Varying an antibody Fv against the cystatin domain of rat histidine-rich glycoprotein

Target sequence: NTKDSPVLVDSFEDSEPYRKLARKALDKYKAENGDFASFRVERAERVIRMRGGERTSYFIEFSVRNCSTQHFPRHPPVFGLCRVVLTYSTEASDLETPEYTDLICE

Starting Fv: VH: EVQLVQSGAEVKKPGASVKVSCKASGYNFGEYFMHWVRQAPGQGLEWIGGILPSPGFRVYRRKFQGRVTMTADTSTSTVYMELSSLRSEDTAVYYCARESLREALGVWGQGTLVTVSS VL: DVQVTQSPSSLSASVGDRVTITCRSSQSLTNSNGRSFLSWYLHKPGKAPQLLIYEGSNRASGVPDRFSGSGSGTDFTLTISSLQPEDFATYYCMQDLMPKITFGQGTKVEIK

Backbone model:
């Protein structure tokens, strides 16, 4: 973005639509990398929508829970935190497929 | 190890512009907000703005809107902050800092002194 | 915009003293999942700020256990249980619930 126009920033609480987006991102990452196969999305921790210029982006931080320890004694669930950004073009009237950033997890 | 290395000190006259760089290493550069924070003599820390290099979103403090531009060069893992129409009040040490998922601003650059004097 | 206000602005203390600094936010920094978007920093002249506490109460790596954070919602506290010579500095709280980050005005801790 080469313009210095103000960016509108909104925040949203945990909800199923945002958890669904996080699941799609996590599933994509799993398919591409093989990592996190046993993890599931738990909650959306912070959802920020940034609107400006020709784009709208959703910054979604979400918690994940490890759901597989079948080969060893049961372990407590392991929780992690991941983040993805989804970007929609303001011109993309005929598609609802956003561009995803790489998933990061800690 | 995550590191942020900033460009050197600058001396500017009122009305000029300054561009400070922050070169990042040790992490997935495009996926984390980089923030700029300054401290003028005798003052507290003041947030200027931040950039998320991928996808290139920028958020600025209203006070600096119109005078500040933040850019990122993913090929060099470097963020730039340009402040225009400088005034003596802009004399400060300028820091870049990376926001992580959990540890907020856990990694900071060493700071860049910008002095604005006639 | 989210405002954060620290108290006190400054204080004088001796080595060994217990020091308490408070930070109040204009709106809750704790989300519905219980996560708090409040952190504490130490800043000395000539050095970059140093993260002490994140998520309201978690010590950053390498931070001595004399530093502790507590609180939730709009009220947060940084406590230094036994002040050491290297702890004379200015302390800041910061909120990052929103991408527009806000720092408190700072609390200068000086030797008595």
């Amino acid at each position: 973005n080469t313009k210095d126009s103000p960016v509108l920033v909104d925040s949203f609480e945990d909800s199923e639509p945002y958890r669904k987006l996080a699941r799609k991102a996590l599933d994509k990452y799993k398919a591409e990398n093989g990592d996190f196969a046993s993890f599931r999305v738990e909650r959306a921790e912070r959802v920020i929508r940034m609107r400006g210029g020709e784009r709208t982006s959703y910054f979604i931080e979400f918690s994940v829970r490890n759901c597989s320890t079948q080969h060893f004694p049961r372990h407590p669930p392991v929780f992690g935190l991941c983040r993805v950004v989804l970007t929609y073009s303001t011109e993309a009237s005929d598609l609802e497929t956003p561009e995803y950033t790489d998933l990061i997890c800690e | 190890e995550v590191q942020l290395v900033q460009s050197g000190a600058e001396v500017k006259k009122p009305g000029a512009s300054v561009k400070v760089s922050c070169k990042a290493s040790g992490y997935n550069f495009g996926e984390y907000f980089m923030h700029w924070v300054r401290q003028a003599p005798g003052q507290g820390l003041e947030w200027i703005g931040g950039i998320l290099p991928s996808p290139g979103f920028r958020v600025y403090r209203r006070k600096f809107q119109g005078r500040v531009t933040m850019t990122a060069d993913t090929s060099t893992s470097t963020v730039y902050m340009e402040l225009s129409s400088l005034r003596s009040e802009d004399t400060a040490v300028y820091y870049c800092a990376r926001e992580s998922l959990r540890e907020a601003l856990g990694v900071w650059g060493q700071g860049t002194l910008v002095t604005v004097s006639s | 915009d989210v405002q954060v206000t620290q108290s006190p602005s400054s204080l004088s203390a001796s080595v060994g003293d217990r020091v308490t600094i408070t930070c109040r936010s204009s709106q809750s920094l704790t989300n519905s999942n219980g996560r708090s978007f409040l952190s504490w920093y130490l800043h000395k002249p000539g050095k970059a700020p140093q993260l002490l506490i994140y998520e309201g109460s978690n010590r950053a790596s390498g931070v001595p256990d004399r530093f502790s954070g507590s609180g939730s919602g709009t009220d947060f506290t940084l406590t230094i249980s036994s002040l050491q010579p290297e702890d004379f500095a200015t302390y800041y709280c910061m909120q990052d619930l929103m991408p527009k980050i806000t720092f408190g005005q700072g609390t200068k801790v000086e030797i008595k």

The target is a cystatin domain of rat histidine-rich glycoprotein, and the site lies mostly on its strands. HC and LC mark the antibody's heavy and light chains, each numbered sequentially. HC loops cover the target's hydrophobic M50, F59, L81 and I104, while LC loops meet its charged R43, E45, R46 and E61. Every structure and outcome here is predicted by computation, not measured.

Each mutant is compared with the parent, the best design so far. Its changes are carried forward only if it ranks higher.

The first mutant, HC G56N with HC L101D, is predicted to leave binding about the same. In CDR-H3, the leucine lies against target L81, R83 and I104. The aspartate instead sits by target D4, S5 and G53, and HC N56 makes no lasting contact. Because the Fv adopts a different pose, this does not show that the leucine's original site accepts a charge.

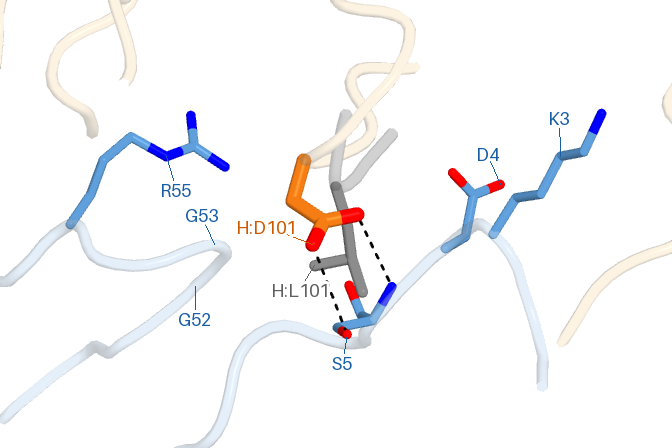
HC L101D near target D4, S5 and G53, with the old binder laid onto the new pose, the old side chain gray, the new one orange and target residues blue. Here and below, any dashes link polar atoms that lie close in one sampled model; the description keeps to bonds found in a majority of the models.

HC E31Y with HC S100R also has little predicted effect. The CDR-H1 tyrosine keeps the backbone hydrogen bond to target R83 and replaces a like-charge approach to target D102 with a hydrogen bond. The arginine forms a salt bridge with target E106, which the serine only grazed. Lost packing at HC L101 may offset these gains.

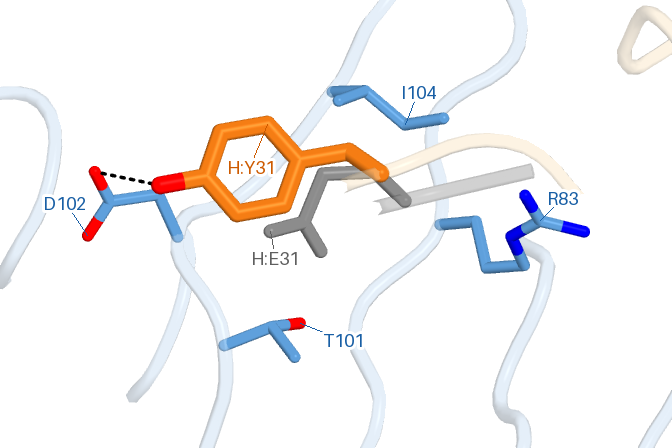
HC E31Y beside target R83, T101, D102 and I104.

Together, HC S54H, HC V59W and LC L97W are predicted to improve binding, and this mutant becomes the parent. All three old side chains hardly reach the target. Now, in CDR-H2, HC H54 rests on target T101 and HC W59 on target M50, while LC W97 in CDR-L3 meets target S11 and R46, bonding to the latter through its backbone. Larger side chains probably fill unused space, though no single change can take the credit.

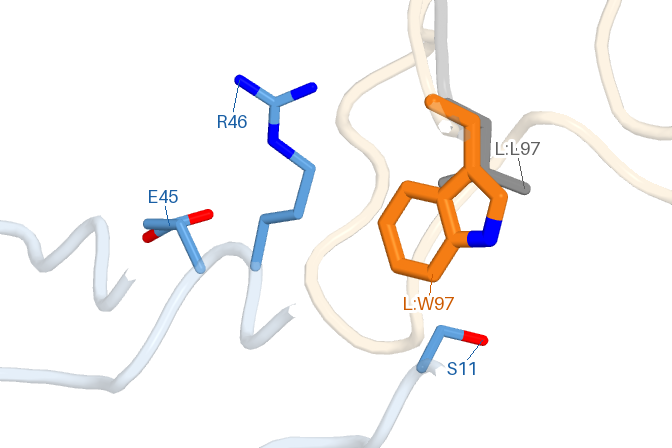
LC L97W beside target S11, E45 and R46.

HC P55D with HC R102I is predicted to impair binding severely. Where the proline made only glancing contact, the aspartate gains a salt bridge to target R55 and a hydrogen bond to target T87. The isoleucine trades the arginine's packing on target L81 for packing on target E106. These contacts do not explain so large a loss, although the proline's rigidity may help shape CDR-H2.

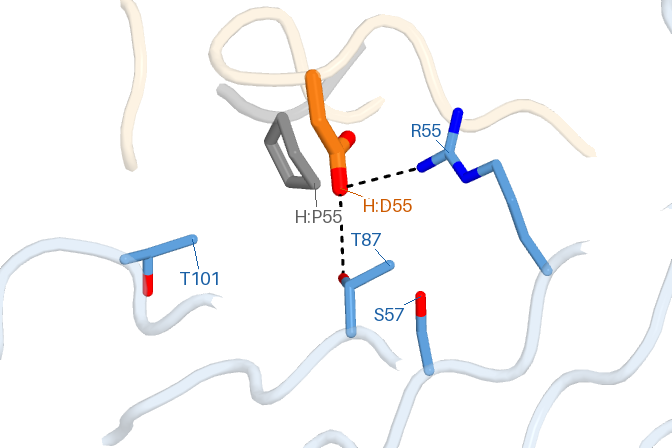
HC P55D among target R55, S57, T87 and T101.

Predicted binding holds steady with HC R58T and LC F37W. HC position 58 is marginal to the interface with either residue. In CDR-L1, tryptophan retains the phenylalanine's contact with target R46 and extends to target E45, so a larger ring appears to fit without an evident advantage.

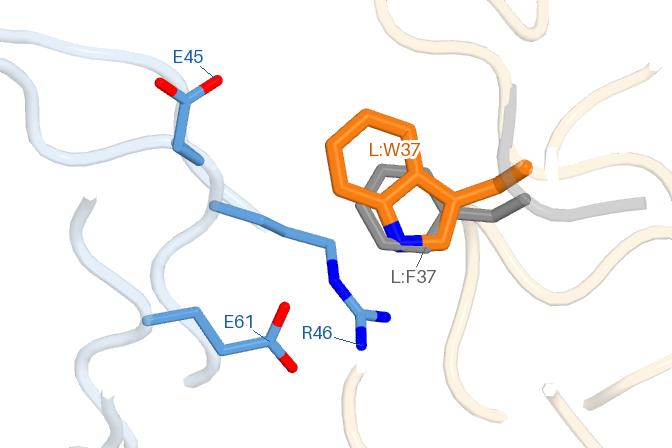
LC F37W next to target E45, R46 and E61.

Combining HC Y32W with HC L101N is predicted to impair binding. The ring at HC position 32 moves from target I104 to target R83, and the asparagine loses the leucine's contacts with target C82, I104 and C105. Both changes withdraw packing from the same hydrophobic isoleucine, a plausible source of the loss.

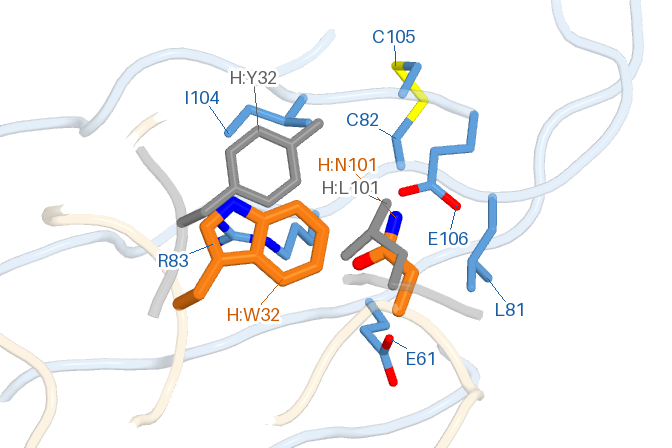
HC L101N and HC Y32W with target L81, R83, I104 and E106.

HC H54M with LC F37K is likewise predicted to impair binding. The methionine largely loses the histidine's contact with target T101. The lysine forms a salt bridge with target E61 but puts a positive charge beside target R46, where an aromatic ring lay before. Repulsion and the loss of hydrogen bonds from LC N31 to target E45 may outweigh the new bridge.

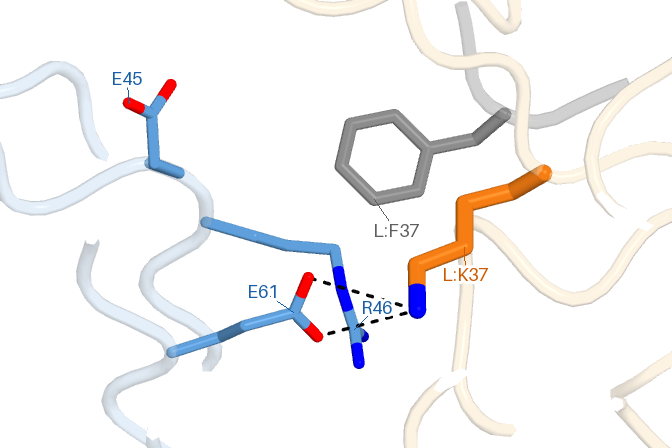
LC F37K next to target E45, R46 and E61.

For HC L101F with LC F37Q, the prediction is again impaired binding. The phenylalanine keeps most of the leucine's neighbours but loses target C82 and the backbone hydrogen bond to target E106. The glutamine gives up target R46 and finds no stable partner, and CDR-H1 loses contacts too. Either change could be responsible.

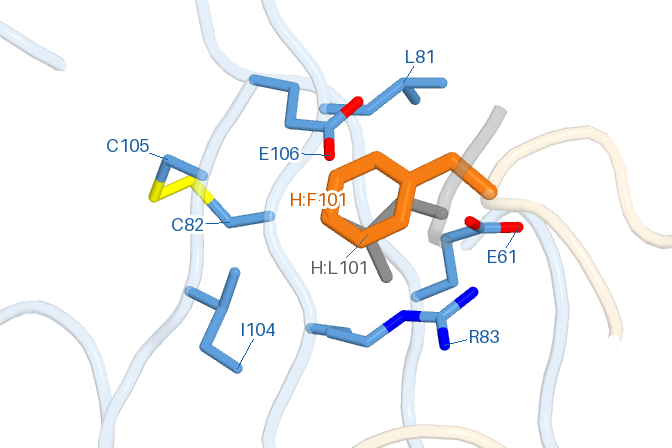
HC L101F with target L81, C82, R83, I104 and E106.

HC F57I with LC M98T is predicted to improve binding slightly, giving a new parent. HC position 57 shifts from target V7 and M50 to target F59, a reasonable partner for isoleucine. The threonine loses the methionine's packing on target V9 and only brushes target S11. The contacts offer no clear reason for the small gain.

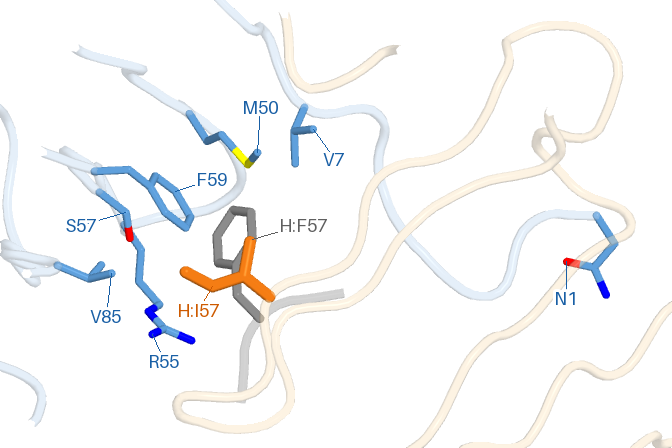
HC F57I near target V7, M50 and F59.

The pair HC I57W and HC W59F is predicted to improve binding, and both changes are kept. Whereas the isoleucine touched target F59, HC W57 spreads across target M50, R51, G52, R55 and S57 and hydrogen-bonds to that serine. HC F59 keeps the contact with target M50 and adds target V9. Broader coverage of these strands may explain the gain.

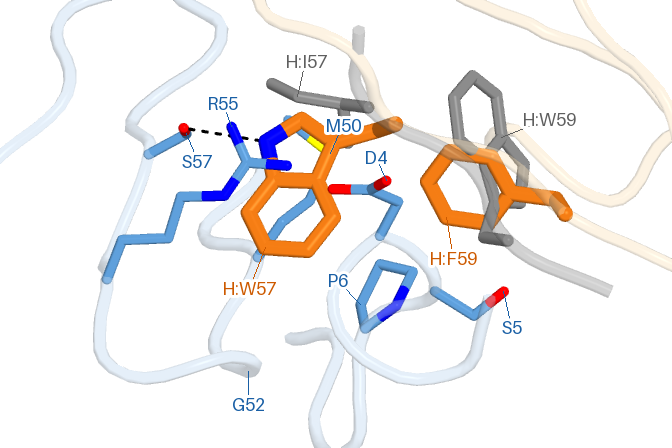
HC I57W and HC W59F with target M50, G52, R55 and S57.

HC L52Y with HC W57L leaves predicted binding about level. The tyrosine stays on target F59 and adds target V85 and a hydrogen bond to target R83. The new leucine covers only target M50 and F59, so gains at one position may balance losses at the other.

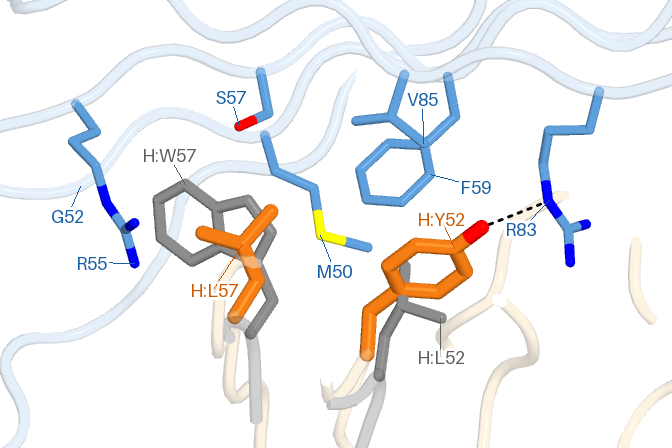
HC W57L and HC L52Y with target M50, F59, R83 and V85.

No clear shift in binding is predicted for HC E31L with HC P55R. The leucine removes a negative charge near target D102 while preserving the glutamate's packing and backbone bond. The arginine exchanges the proline's contact with target V85 for target Y100 and a salt bridge to target D102. HC N28 loses its hydrogen bond to that aspartate, perhaps cancelling part of the benefit.

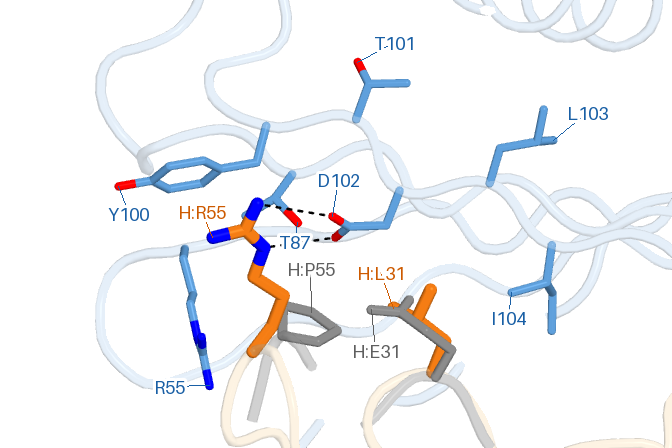
HC E31L and HC P55R with target R55, Y100, D102 and I104.

HC R58E with HC F59V is predicted to bind much as the parent does. Reversing the charge swaps a salt bridge with target D4 for one with target K3, suggesting that this end of the target accommodates either sign. The valine retains target M50 and touches target V7 in place of V9.

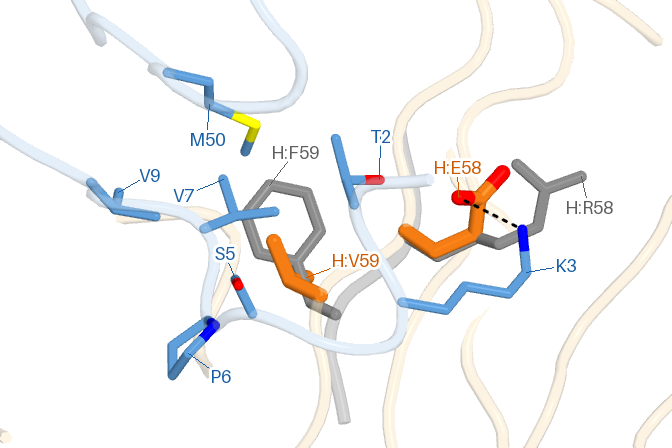
HC F59V and HC R58E with target K3, V7, V9 and M50.

With HC E31G and HC W57L, predicted binding is essentially unchanged. Glycine loses the packing on target D102 and I104 but keeps the backbone bond to target R83, which needs no side chain. The leucine trades the tryptophan's broad contact for target R55 and T87. The pose shifts, which may compensate for the smaller residues.

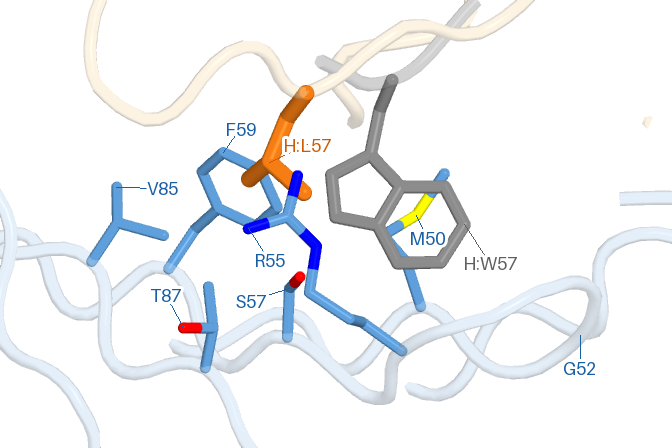
HC W57L near target M50, R55, S57 and T87.

The best design carries HC S54H, F57W and V59F with LC L97W and M98T, and is predicted to bind far better than the start.

Final Fv: VH: EVQLVQSGAEVKKPGASVKVSCKASGYNFGEYFMHWVRQAPGQGLEWIGGILPHPGWRFYRRKFQGRVTMTADTSTSTVYMELSSLRSEDTAVYYCARESLREALGVWGQGTLVTVSS VL: DVQVTQSPSSLSASVGDRVTITCRSSQSLTNSNGRSFLSWYLHKPGKAPQLLIYEGSNRASGVPDRFSGSGSGTDFTLTISSLQPEDFATYYCMQDWTPKITFGQGTKVEIK

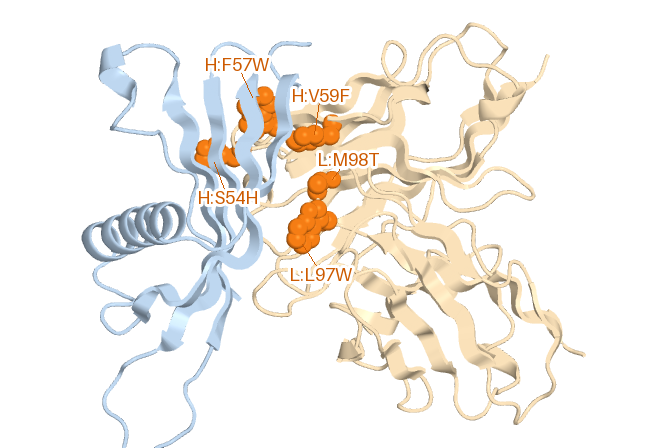
The final complex, with the target pale blue, the binder pale orange and side chains that differ from the start as orange spheres.

The predictions favor a binder that packs broadly over the target's strands. The best combination has histidine at HC 54 on target T101, aromatic residues at HC 57 and 59 around target M50, and tryptophan at LC 97. Smaller hydrophobic residues at HC 57 or 59 do about as well in some combinations. In this pose, the results point to leucine at HC 101 against target L81 and I104, and an aromatic ring at LC 37 against target R46. A polar network completes the interface: HC E99 pairs with target R46, LC R35 with target E61, and LC N31 and N33 with target E45. HC 31 and 58 tolerate varied side chains.

The predictions argue against lysine or glutamine at LC 37, asparagine or phenylalanine at HC 101, and above all HC P55D with HC R102I, although none of these changes is tested alone. No mutant whose new side chain forms a salt bridge outranks its parent, so fuller packing appears more useful here than added charge pairs.